Substitutions in a nanobody designed against superoxide dismutase

The target is a superoxide dismutase from Bacillota, possibly a single domain of it: MKYDKISLPYKFSDLEPHIDAETVNIHYSKHLQTYVNNLNTIVENNPSFFVGKTLEEVLSDVNNIPEEIKLPVINQGGGVFNHNLYFSILSPTAKLLPEGELLKDINDTFGSVDKLKEQISNASIGHFGSGYGWLVINKYGVLQVMRMSNQDNPLSIGAKPILTIDVWEHAYYLKYKNVRADYVKNIWNIIDWSVVEKLYNKYKA

The starting nanobody, numbered sequentially and not by an antibody scheme, is: QLQLVESGGGLVQAGGSMRLSCAASRNVIFNYMGWHRQAPGKQRELVAKIEDGKIEYADSVKGRFTISRDNTKNTVYLQMNSLKVEDTAVYYCAARPLLSGFTYWGQGTQVTVSS

A model of the two together, with the target as the first chain:
């Protein structure tokens, strides 16, 4: 049994000018691939624990991960899950606004799409160190913005993530250098709300 | 645990039709659902897939086979018409969750086309 990275539905250069092609290539081909390889080494050494489980299931039930492999599984499995979500919600032809039930919930919870985007942006920019900003459906079924360090992700606290922004420096530094705020501002041009809507509808069902 | 449950398969005369079904045991978002086949002594090959909303067919089955899915049931179907002896193979369902990088495979079902 092996976990893998998603196949990108776009070329490395297709997210220009918002994320440079070299960053996408290194991020996907090196950083994410390393998480995949390290995770699969753990899987090969612990096959009975992983058989028949999705990565989401593993990360949603961290207390049942054997103690000897718990931190490595969280770090490497989180790395795979978080990057797969991150790359899956990006598109050169992104749907730039939510519609339907997600839009209604955003308006009810945050007041507007713009106010939501501001909250996610502030959580992402203001995160100290490496990590992610998140939009989730929390364990009570309510939309919530949050941030988490390193490769931790909201599944571990019973939340269902539907959008994430990677703010590890490897996600933006070649083009944006120390200006994380410019990266976060520009990434909204390529976040595909059609994917976010699919996740929302699945988790709210 | 997530499982792919196949149904269909069996013996059919050349020129006949058969429908295969594959259901996921739990409601999971897939970016890929498809059918592969393996004839004796040959490598497993793609028959048909739905990936990110796009449908592709192997050249050998175009116009004869139709893949479809029921998104509400996480079920994929393969309608096989105008069957030929060379379609004889074990047919495998495959699916890949959007947020998990693992491809899941069914157990396979034998399709035998008699002349």
């Amino acid at each position: 049994m092996k976990y893998d990275k998603i196949s990108l539905p776009y070329k490395f250069s297709d997210l220009e000018p918002h994320i440079d092609a070299e960053t996408v290539n290194i991020h996907y081909s090196k950083h994410l691939q390393t998480y995949v390889n390290n995770l699969n080494t753990i899987v090969e050494n612990n096959p009975s624990f992983f058989v028949g489980k999705t990565l989401e299931e593993v990360l949603s039930d961290v207390n049942n991960i054997p103690e000897e492999i718990k931190l490595p599984v969280i770090n490497q499995g989180g790395g795979v899950f978080n990057h797969n979500l991150y790359f899956s919600i990006l598109s050169p032809t992104a749907k730039l606004l939510p519609e339907g039930e997600l839009l209604k919930d955003i308006n009810d919870t945050f007041g507007s799409v713009d106010k939501l985007k501001e909250q996610i942006s502030n959580a992402s920019i203001g995160h100290f160190g490496s990590g992610y900003g998140w939009l989730v459906i929390n364990k009570y079924g309510v939309l919530q913005v949050m941030r988490m360090s390193n490769q931790d992700n909201p599944l571990s606290i019973g939340a269902k993530p539907i959008l994430t922004i990677d703010v590890w420096e490897h996600a933006y530094y070649l083009k944006y250098k120390n200006v994380r705020a410019d990266y976060v501002k520009n990434i909204w041009n390529i976040i595909d709300w059609s994917v976010v809507e699919k996740l929302y509808n699945k988790y709210k069902a | 645990q997530l499982q792919l449950v196949e149904s269909g398969g069996g013996l059919v005369q050349a020129g006949g039709s058969m429908r295969l079904s594959c259901a996921a045991s739990r409601n999971v978002i897939f970016n890929y659902m498809g059918w592969h086949r393996q004839a004796p002594g040959k490598q497993r090959e793609l028959v048909a897939k739905i990936e990110d909303g796009k449908i592709e067919y192997a050249d050998s089955v175009k116009g004869r086979f139709t893949i479809s899915r029921d998104n509400t049931k996480n079920t994929v179907y393969l309608q096989m018409n105008s069957l030929k002896v060379e379609d004889t193979a074990v047919y495998y369902c495959a699916a890949r969750p959007l947020l998990s990088g693992f491809t899941y495979w069914g157990q396979g079902t034998q399709v035998t086309v008699s002349s």

All structures and binding outcomes described here are computed predictions, not measurements.

Carrying Pro97Asp + Phe102His, both in CDR3, the binder is predicted to bind better than the starting design. The starting nanobody has no reliable placement on the target, whereas this variant does. Its His102 rests against target Met1 and Lys2 and hydrogen bonds to the Lys2 backbone, which a phenylalanine side chain cannot do. Its Asp97 only grazes target Thr54. The histidine has the more visible role, but the gain belongs to the pair, and both are carried forward.

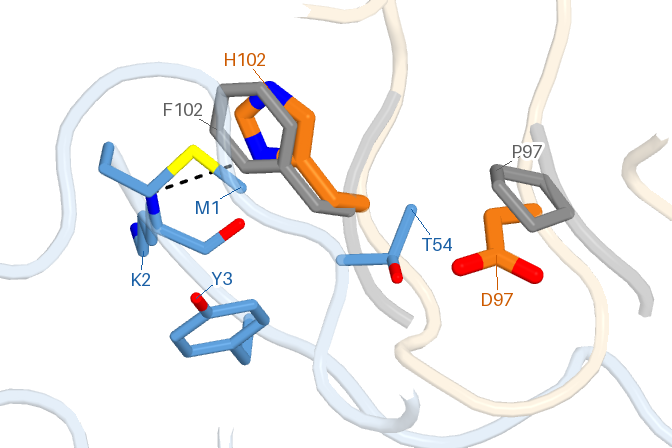
Phe102His + Pro97Asp near target Met1, Lys2 and Thr54, with old side chains in gray, new ones in orange and target residues in blue. Throughout, dashed lines are the polar contacts of just the one model drawn; a bond that most other predictions lack is treated as absent in the text.

In this new binder, Arg26His + Ser100Arg greatly reduces predicted binding. Before the change, Arg26 in CDR1 forms a salt bridge with target Glu57, while Ser100 in CDR3 lies against target Tyr3 and Leu55 and shares a backbone hydrogen bond with target Asp4. Afterward, the binder cannot be placed with confidence. A mostly neutral histidine may give up the salt bridge, and arginine may be too long for the serine's space. Neither is kept.

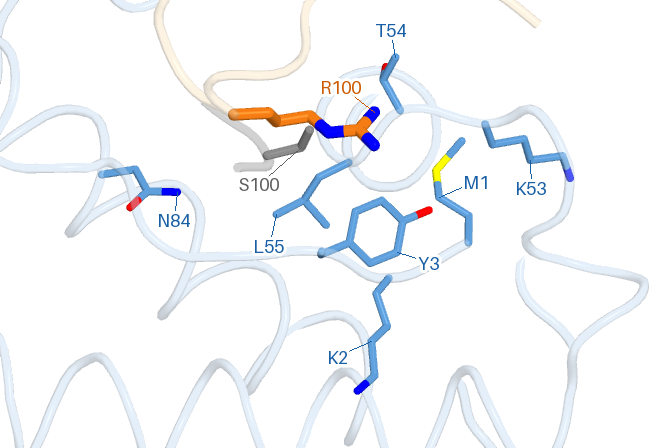
Ser100Arg beside target Tyr3, Thr54, Leu55 and Asn84.

The Asp52Lys + Gly101Ser variant is modelled to engage the target far less strongly than the best design so far. Asp52 in CDR2 ordinarily touches target Pro9, and Gly101 in CDR3 skims target Asp4, Lys5 and Asn84. The variant settles into no clear binding mode and is dropped. Glycine permits close approaches and unusual backbone angles, so even serine might disturb the loop, although the charge reversal could equally be responsible.

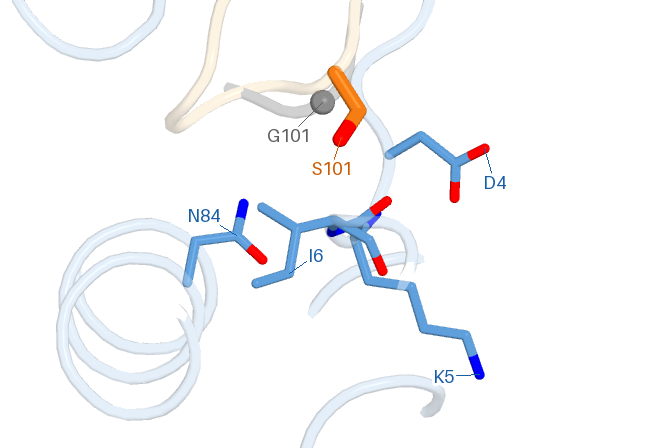
Gly101Ser among target Asp4, Lys5, Ile6 and Asn84.

It seems from the prediction that Leu99Ile + Ser100Gly + His102Gln, placed in the best design so far, is unfavorable to binding. This step alters CDR3 where Leu99 meets target Phe81 and Leu85, Ser100 meets target Tyr3 and Leu55, and His102 meets the target's N terminus. No dependable complex emerges. Reshaping the leucine, loosening the backbone and removing the ring could each cost some fit, and all three are set aside.

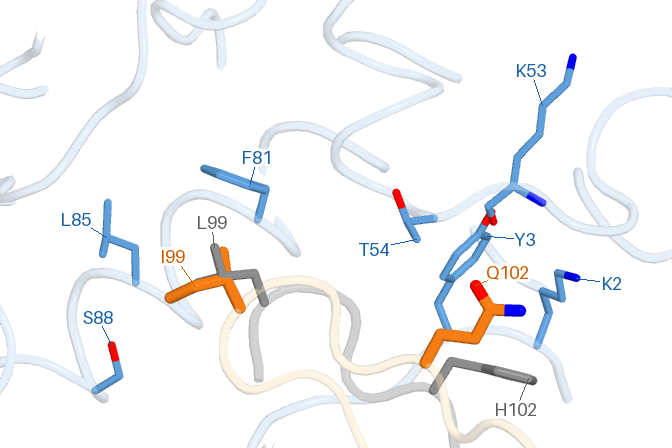
Leu99Ile + His102Gln with target Lys2, Tyr3, Phe81 and Leu85.

Predicted binding by the Arg96Gln variant far surpasses that of the best design so far. Arg96 in CDR3 makes only glancing contact with target Ser7. Glutamine instead hydrogen bonds to the backbone of target Lys5 and Ser7 and leans on Ile6 between them. Its amide can both donate and accept hydrogen bonds, which probably suits this target loop. CDR1 also joins in, with Asn31 reaching target Ile6 and the Ser7 backbone and Tyr32 meeting target Ser7, although binder Tyr104 loses its packing against target Met1. As a lone substitution, Gln96 earns the credit and is carried forward.

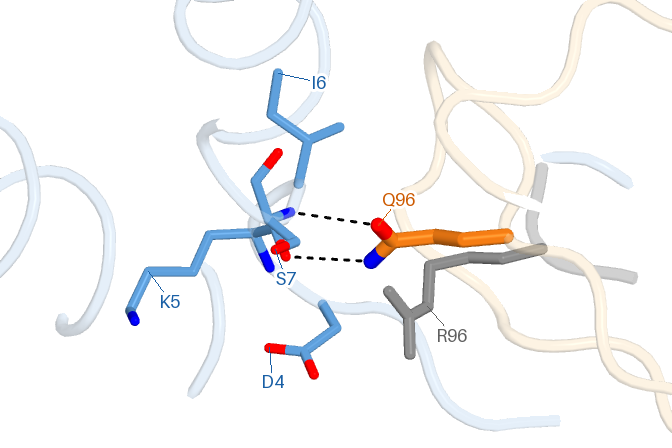
Arg96Gln alongside target Asp4, Lys5, Ile6 and Ser7.

Carrying Leu98His + Gly101Asn, the binder is expected to be severely impaired relative to the best design so far. In that design, CDR3 places Leu98 against Ser88 on a target helix, and Gly101 close to target Asp4, Ile6 and Asn84. The variant's position is uncertain, and it is discarded. A polar ring may replace leucine poorly, or asparagine may crowd the space beside the glycine.

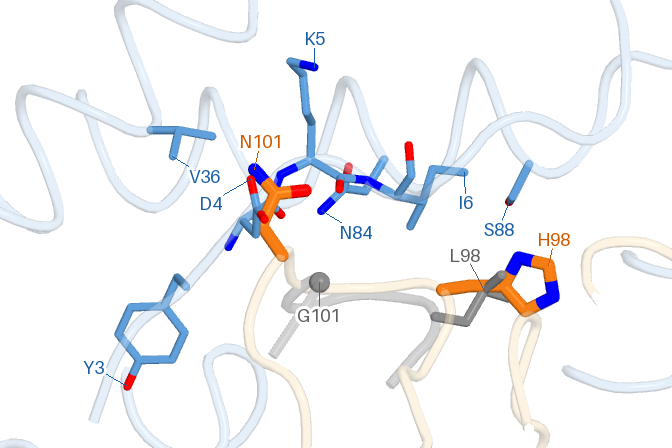
Leu98His + Gly101Asn laid onto the earlier design's pose, near target Asp4, Ile6, Asn84 and Ser88.

In this binder, Arg26Tyr + Asn31Ser + Gly101Glu sharply reduces computed binding. The step removes the arginine that pairs with target Glu57 and shortens the side chain that bonds to the target Ser7 backbone. It also introduces a carboxylate that would lie near target Asp4, where crowding and repulsion are plausible. With no convincing complex to inspect, these causes cannot be separated, and none of the three is kept.

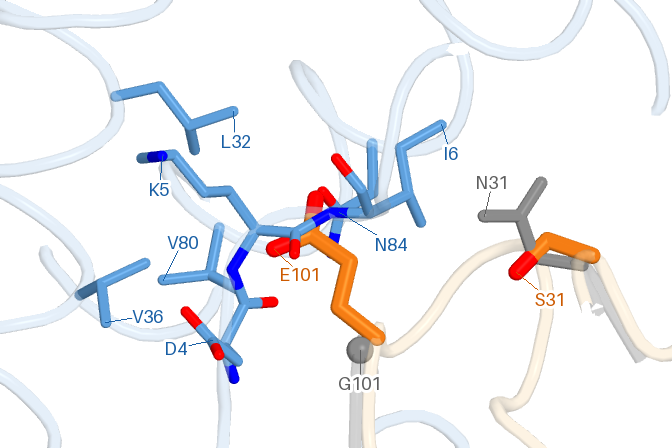
Gly101Glu + Asn31Ser superimposed on the earlier design's pose, with target Asp4, Lys5, Ile6 and Asn84.

The Asn31Ser + Tyr32Phe + Ser100Asp variant is predicted to engage the target more strongly than the best design so far. In CDR1, Ser31 gives up the hydrogen bond to target Ser7, while Phe32 still rests on that residue, suggesting that the tyrosine hydroxyl is dispensable. Binder Asp100 preserves the serine's contacts with target Tyr3, Asp4 and Leu55 and adds a hydrogen bond to the Leu55 backbone. That residue lies at the start of a helix, where free backbone NH groups commonly welcome a short, negatively charged acceptor. Binder Leu99 also gains contact with target Leu199. No single substitution can claim the improvement, and all three are carried forward.

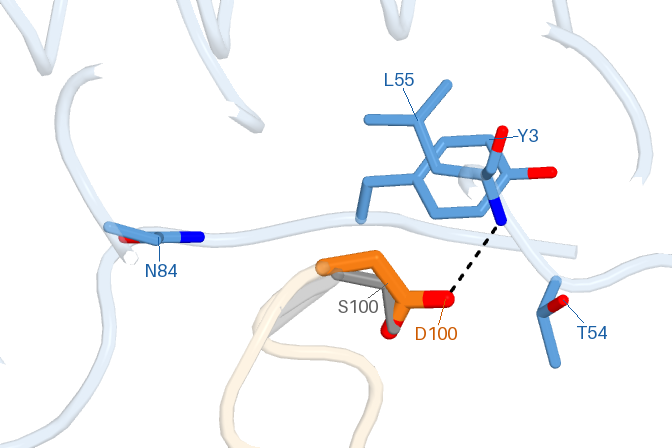
Ser100Asp next to target Tyr3, Thr54, Leu55 and Asn84.

It seems that Leu99Ile + Asp100Thr + Tyr104Arg is highly unfavorable to modelled binding. In CDR3, Ile99 retains target Phe81, Asn84 and Leu199 but loses Leu85. Binder Thr100 still touches target Leu55, but the contact with target Tyr3 and the aspartate's hydrogen bonds disappear. Binder Arg104, like the tyrosine before it, hardly reaches the target, and His102 loses its bond to target Lys2. The loop appears less well seated overall, and the variant is dropped.

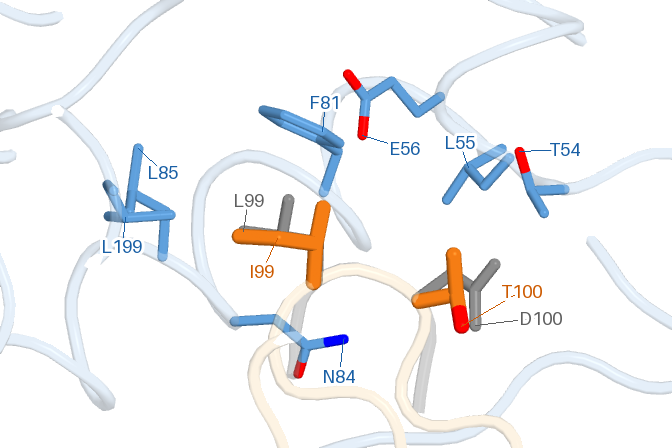
Leu99Ile + Asp100Thr with target Leu55, Phe81, Asn84, Leu85 and Leu199.

Computed binding by the Glu51Leu + His102Tyr variant trails far behind that of the best design so far. Glu51 in CDR2 hydrogen bonds to target Ser7 and lies against Ser7 and Pro9, whereas leucine keeps only the Pro9 contact. Binder Tyr102 touches target Lys2 but lacks histidine's bond to its backbone and the contact with target Met1. Elsewhere, binder Ile29 leaves target Leu199 and Lys202, as binder Phe30 meets target Val195 and Leu199. The new nonpolar contacts apparently do not repay these losses, and the pair is not kept.

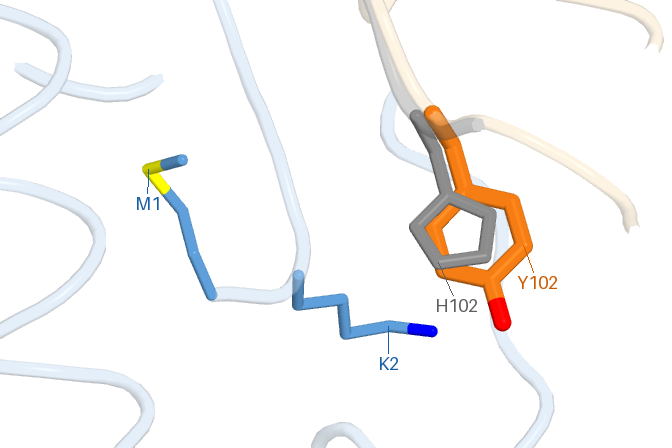
His102Tyr beside target Met1 and Lys2.

Carrying Leu99Tyr + Asp100Tyr + Tyr104Asn, the binder is predicted to be much weaker than the best design so far. Binder Tyr104 is peripheral, but Leu99 sits against target Phe81, Leu85 and Leu199, and Asp100 bonds to the target backbone. Two large rings may simply not fit there. The variant has no trustworthy placement and is set aside.

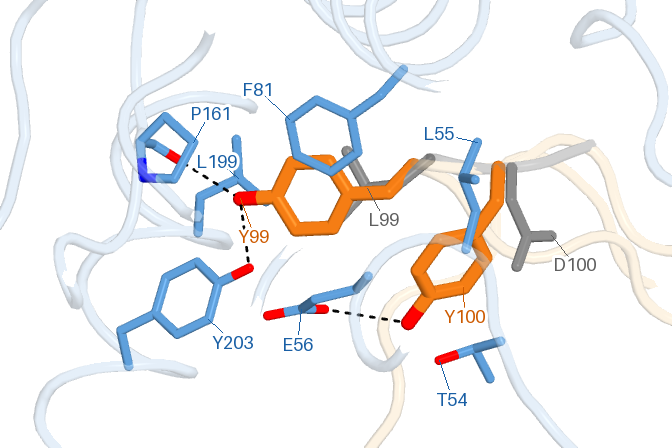
Leu99Tyr + Asp100Tyr near target Leu55, Phe81, Leu199 and Tyr203.

In this binder, Glu51Asp + Asp100Ile strongly reduces expected binding. The shorter acid in CDR2 may fall short of target Ser7, and isoleucine in CDR3 has no side-chain acceptor for the backbone of target Leu55. Both explanations are inferred from the old contacts, since the new complex is poorly defined. Neither substitution is retained.

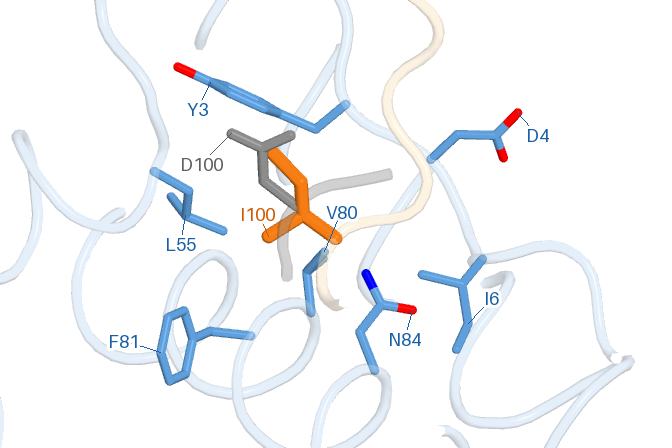
Asp100Ile laid onto the earlier design's pose, among target Tyr3, Asp4, Leu55 and Asn84.

The Ile29Gln + His102Asp variant is computed to engage the target much less strongly than the best design so far. Ile29 in CDR1 nestles against target Lys198, Leu199 and Lys202, where the lysines' hydrocarbon stems can extend a nonpolar surface. Glutamine may suit that surface less well, while aspartate lacks the ring that binder His102 lays against target Met1. No reliable arrangement is found, and the pair is dropped.

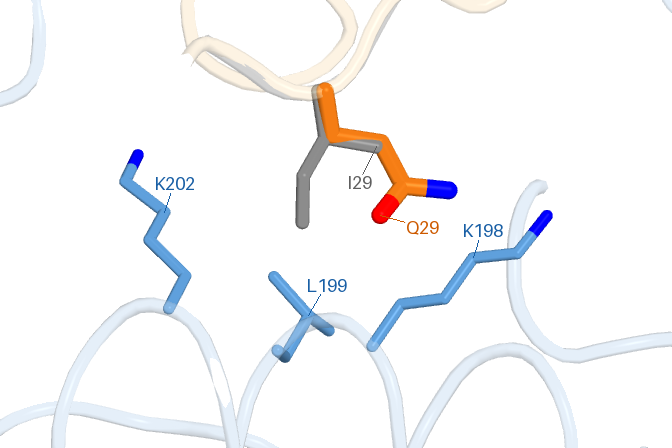
Ile29Gln overlaid on the earlier design's pose, with target Lys198, Leu199 and Lys202.

It seems that Gln96Arg + Asp100Ser, which restores two starting residues, is unfavorable to predicted binding. Binder Arg96 now forms a salt bridge with target Asp4 and bonds to the Lys5 backbone, but lacks glutamine's contacts with target Ile6 and Ser7. Binder Ser100 loses the bond to target Leu55, and binder Phe32 and Glu51 both release target Ser7. New hydrogen bonds appear at target Gly52 and Lys202, yet even with the salt bridge they evidently do not compensate. The binder keeps Gln96 and Asp100.

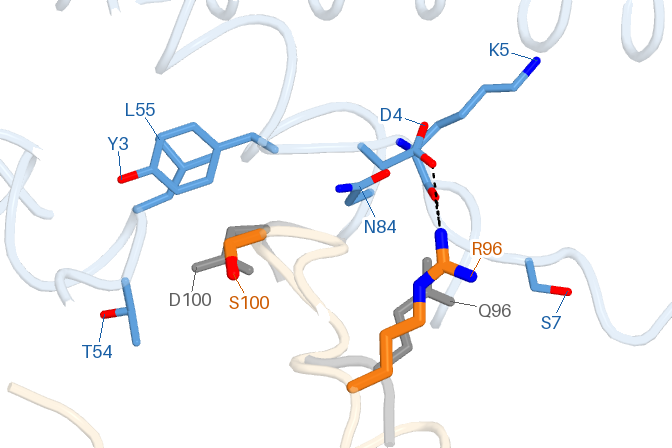
Asp100Ser + Gln96Arg near target Tyr3, Asp4, Lys5, Ser7 and Leu55.

Modelled binding by the Asp100Thr variant falls far short of that of the best design so far. Threonine keeps the contacts with target Tyr3, Asp4 and Leu55, except for the hydrogen bond to the Leu55 backbone. CDR2 also loses packing against target Ser7 and Pro9, although its Asp52 gains a salt bridge with target Lys198. This step isolates a preference for aspartate over threonine. Serine lacks the same bond yet serves in earlier designs, so threonine's branching may add to the penalty. Aspartate stays.

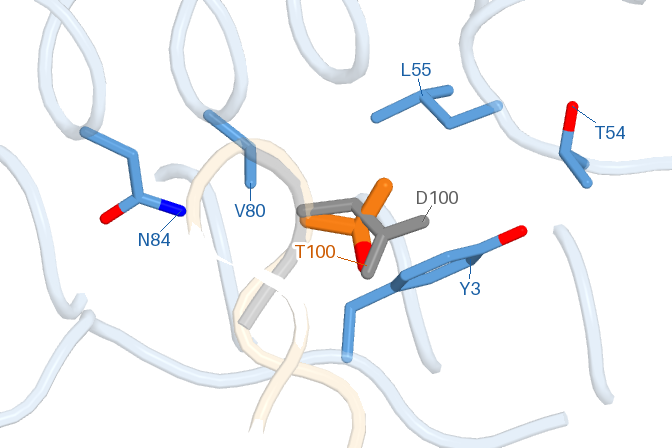
Asp100Thr beside target Tyr3, Thr54, Leu55 and Asn84.

Carrying Ser31Tyr + Asp52Tyr + Gly101Phe, the binder is greatly impaired in predicted binding relative to the best design so far. Binder Ser31 and Gly101 only brush the target around Ile6, and binder Asp52 touches target Pro9 while lying near the like charge of target Asp192. Any relief from removing that charge may be outweighed by three bulky rings, since a light contact need not mean spare room. The variant cannot be positioned reliably and is discarded.

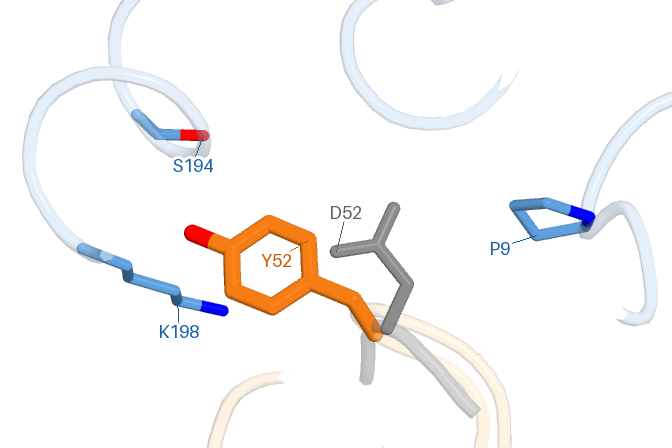
Asp52Tyr laid onto the earlier design's pose, near target Pro9, Ser194 and Lys198.

The best design overall carries Asn31Ser + Tyr32Phe + Arg96Gln + Pro97Asp + Ser100Asp + Phe102His. It has a confidently modelled interface and is predicted to bind far better than the starting nanobody.

Its sequence is: QLQLVESGGGLVQAGGSMRLSCAASRNVIFSFMGWHRQAPGKQRELVAKIEDGKIEYADSVKGRFTISRDNTKNTVYLQMNSLKVEDTAVYYCAAQDLLDGHTYWGQGTQVTVSS

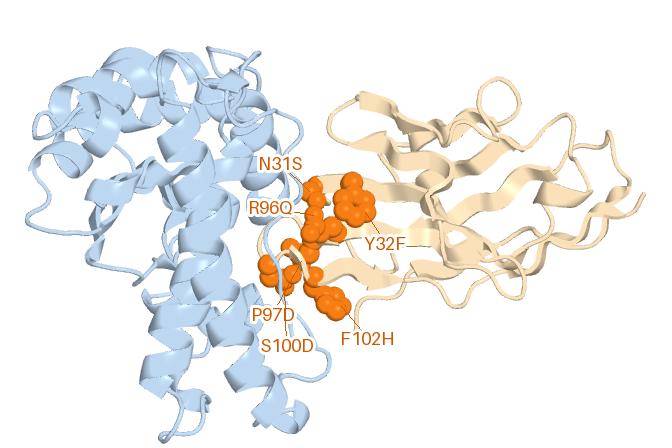
The whole final complex, with the target in pale blue, the binder in pale orange and side chains that differ from the start as orange spheres.

The predictions favor a binder whose CDR3 hydrogen bonds to this target's backbone. The clearest evidence, from single substitutions, supports glutamine at binder position 96, facing target Lys5 to Ser7, and aspartate at 100, facing target Leu55. Histidine at 102 offers both a ring for target Met1 and a bond to target Lys2, though it is tested only in combination.

Around these residues, with less certainty about each one's share, the predictions favor nonpolar side chains at binder positions 29, 98 and 99 against the target helices, with Leu99 covering target Phe81, Leu85 and Leu199. They also favor keeping binder Arg26 opposite target Glu57, and an aromatic residue at 32 with glutamate at 51 beside target Ser7. They argue against bulky or beta-branched residues at binder position 100 and against replacing Gly101, although every such glycine replacement comes with other substitutions. Variants that gain a salt bridge or nonpolar contact while giving up hydrogen bonds to the target backbone are consistently predicted to bind less well.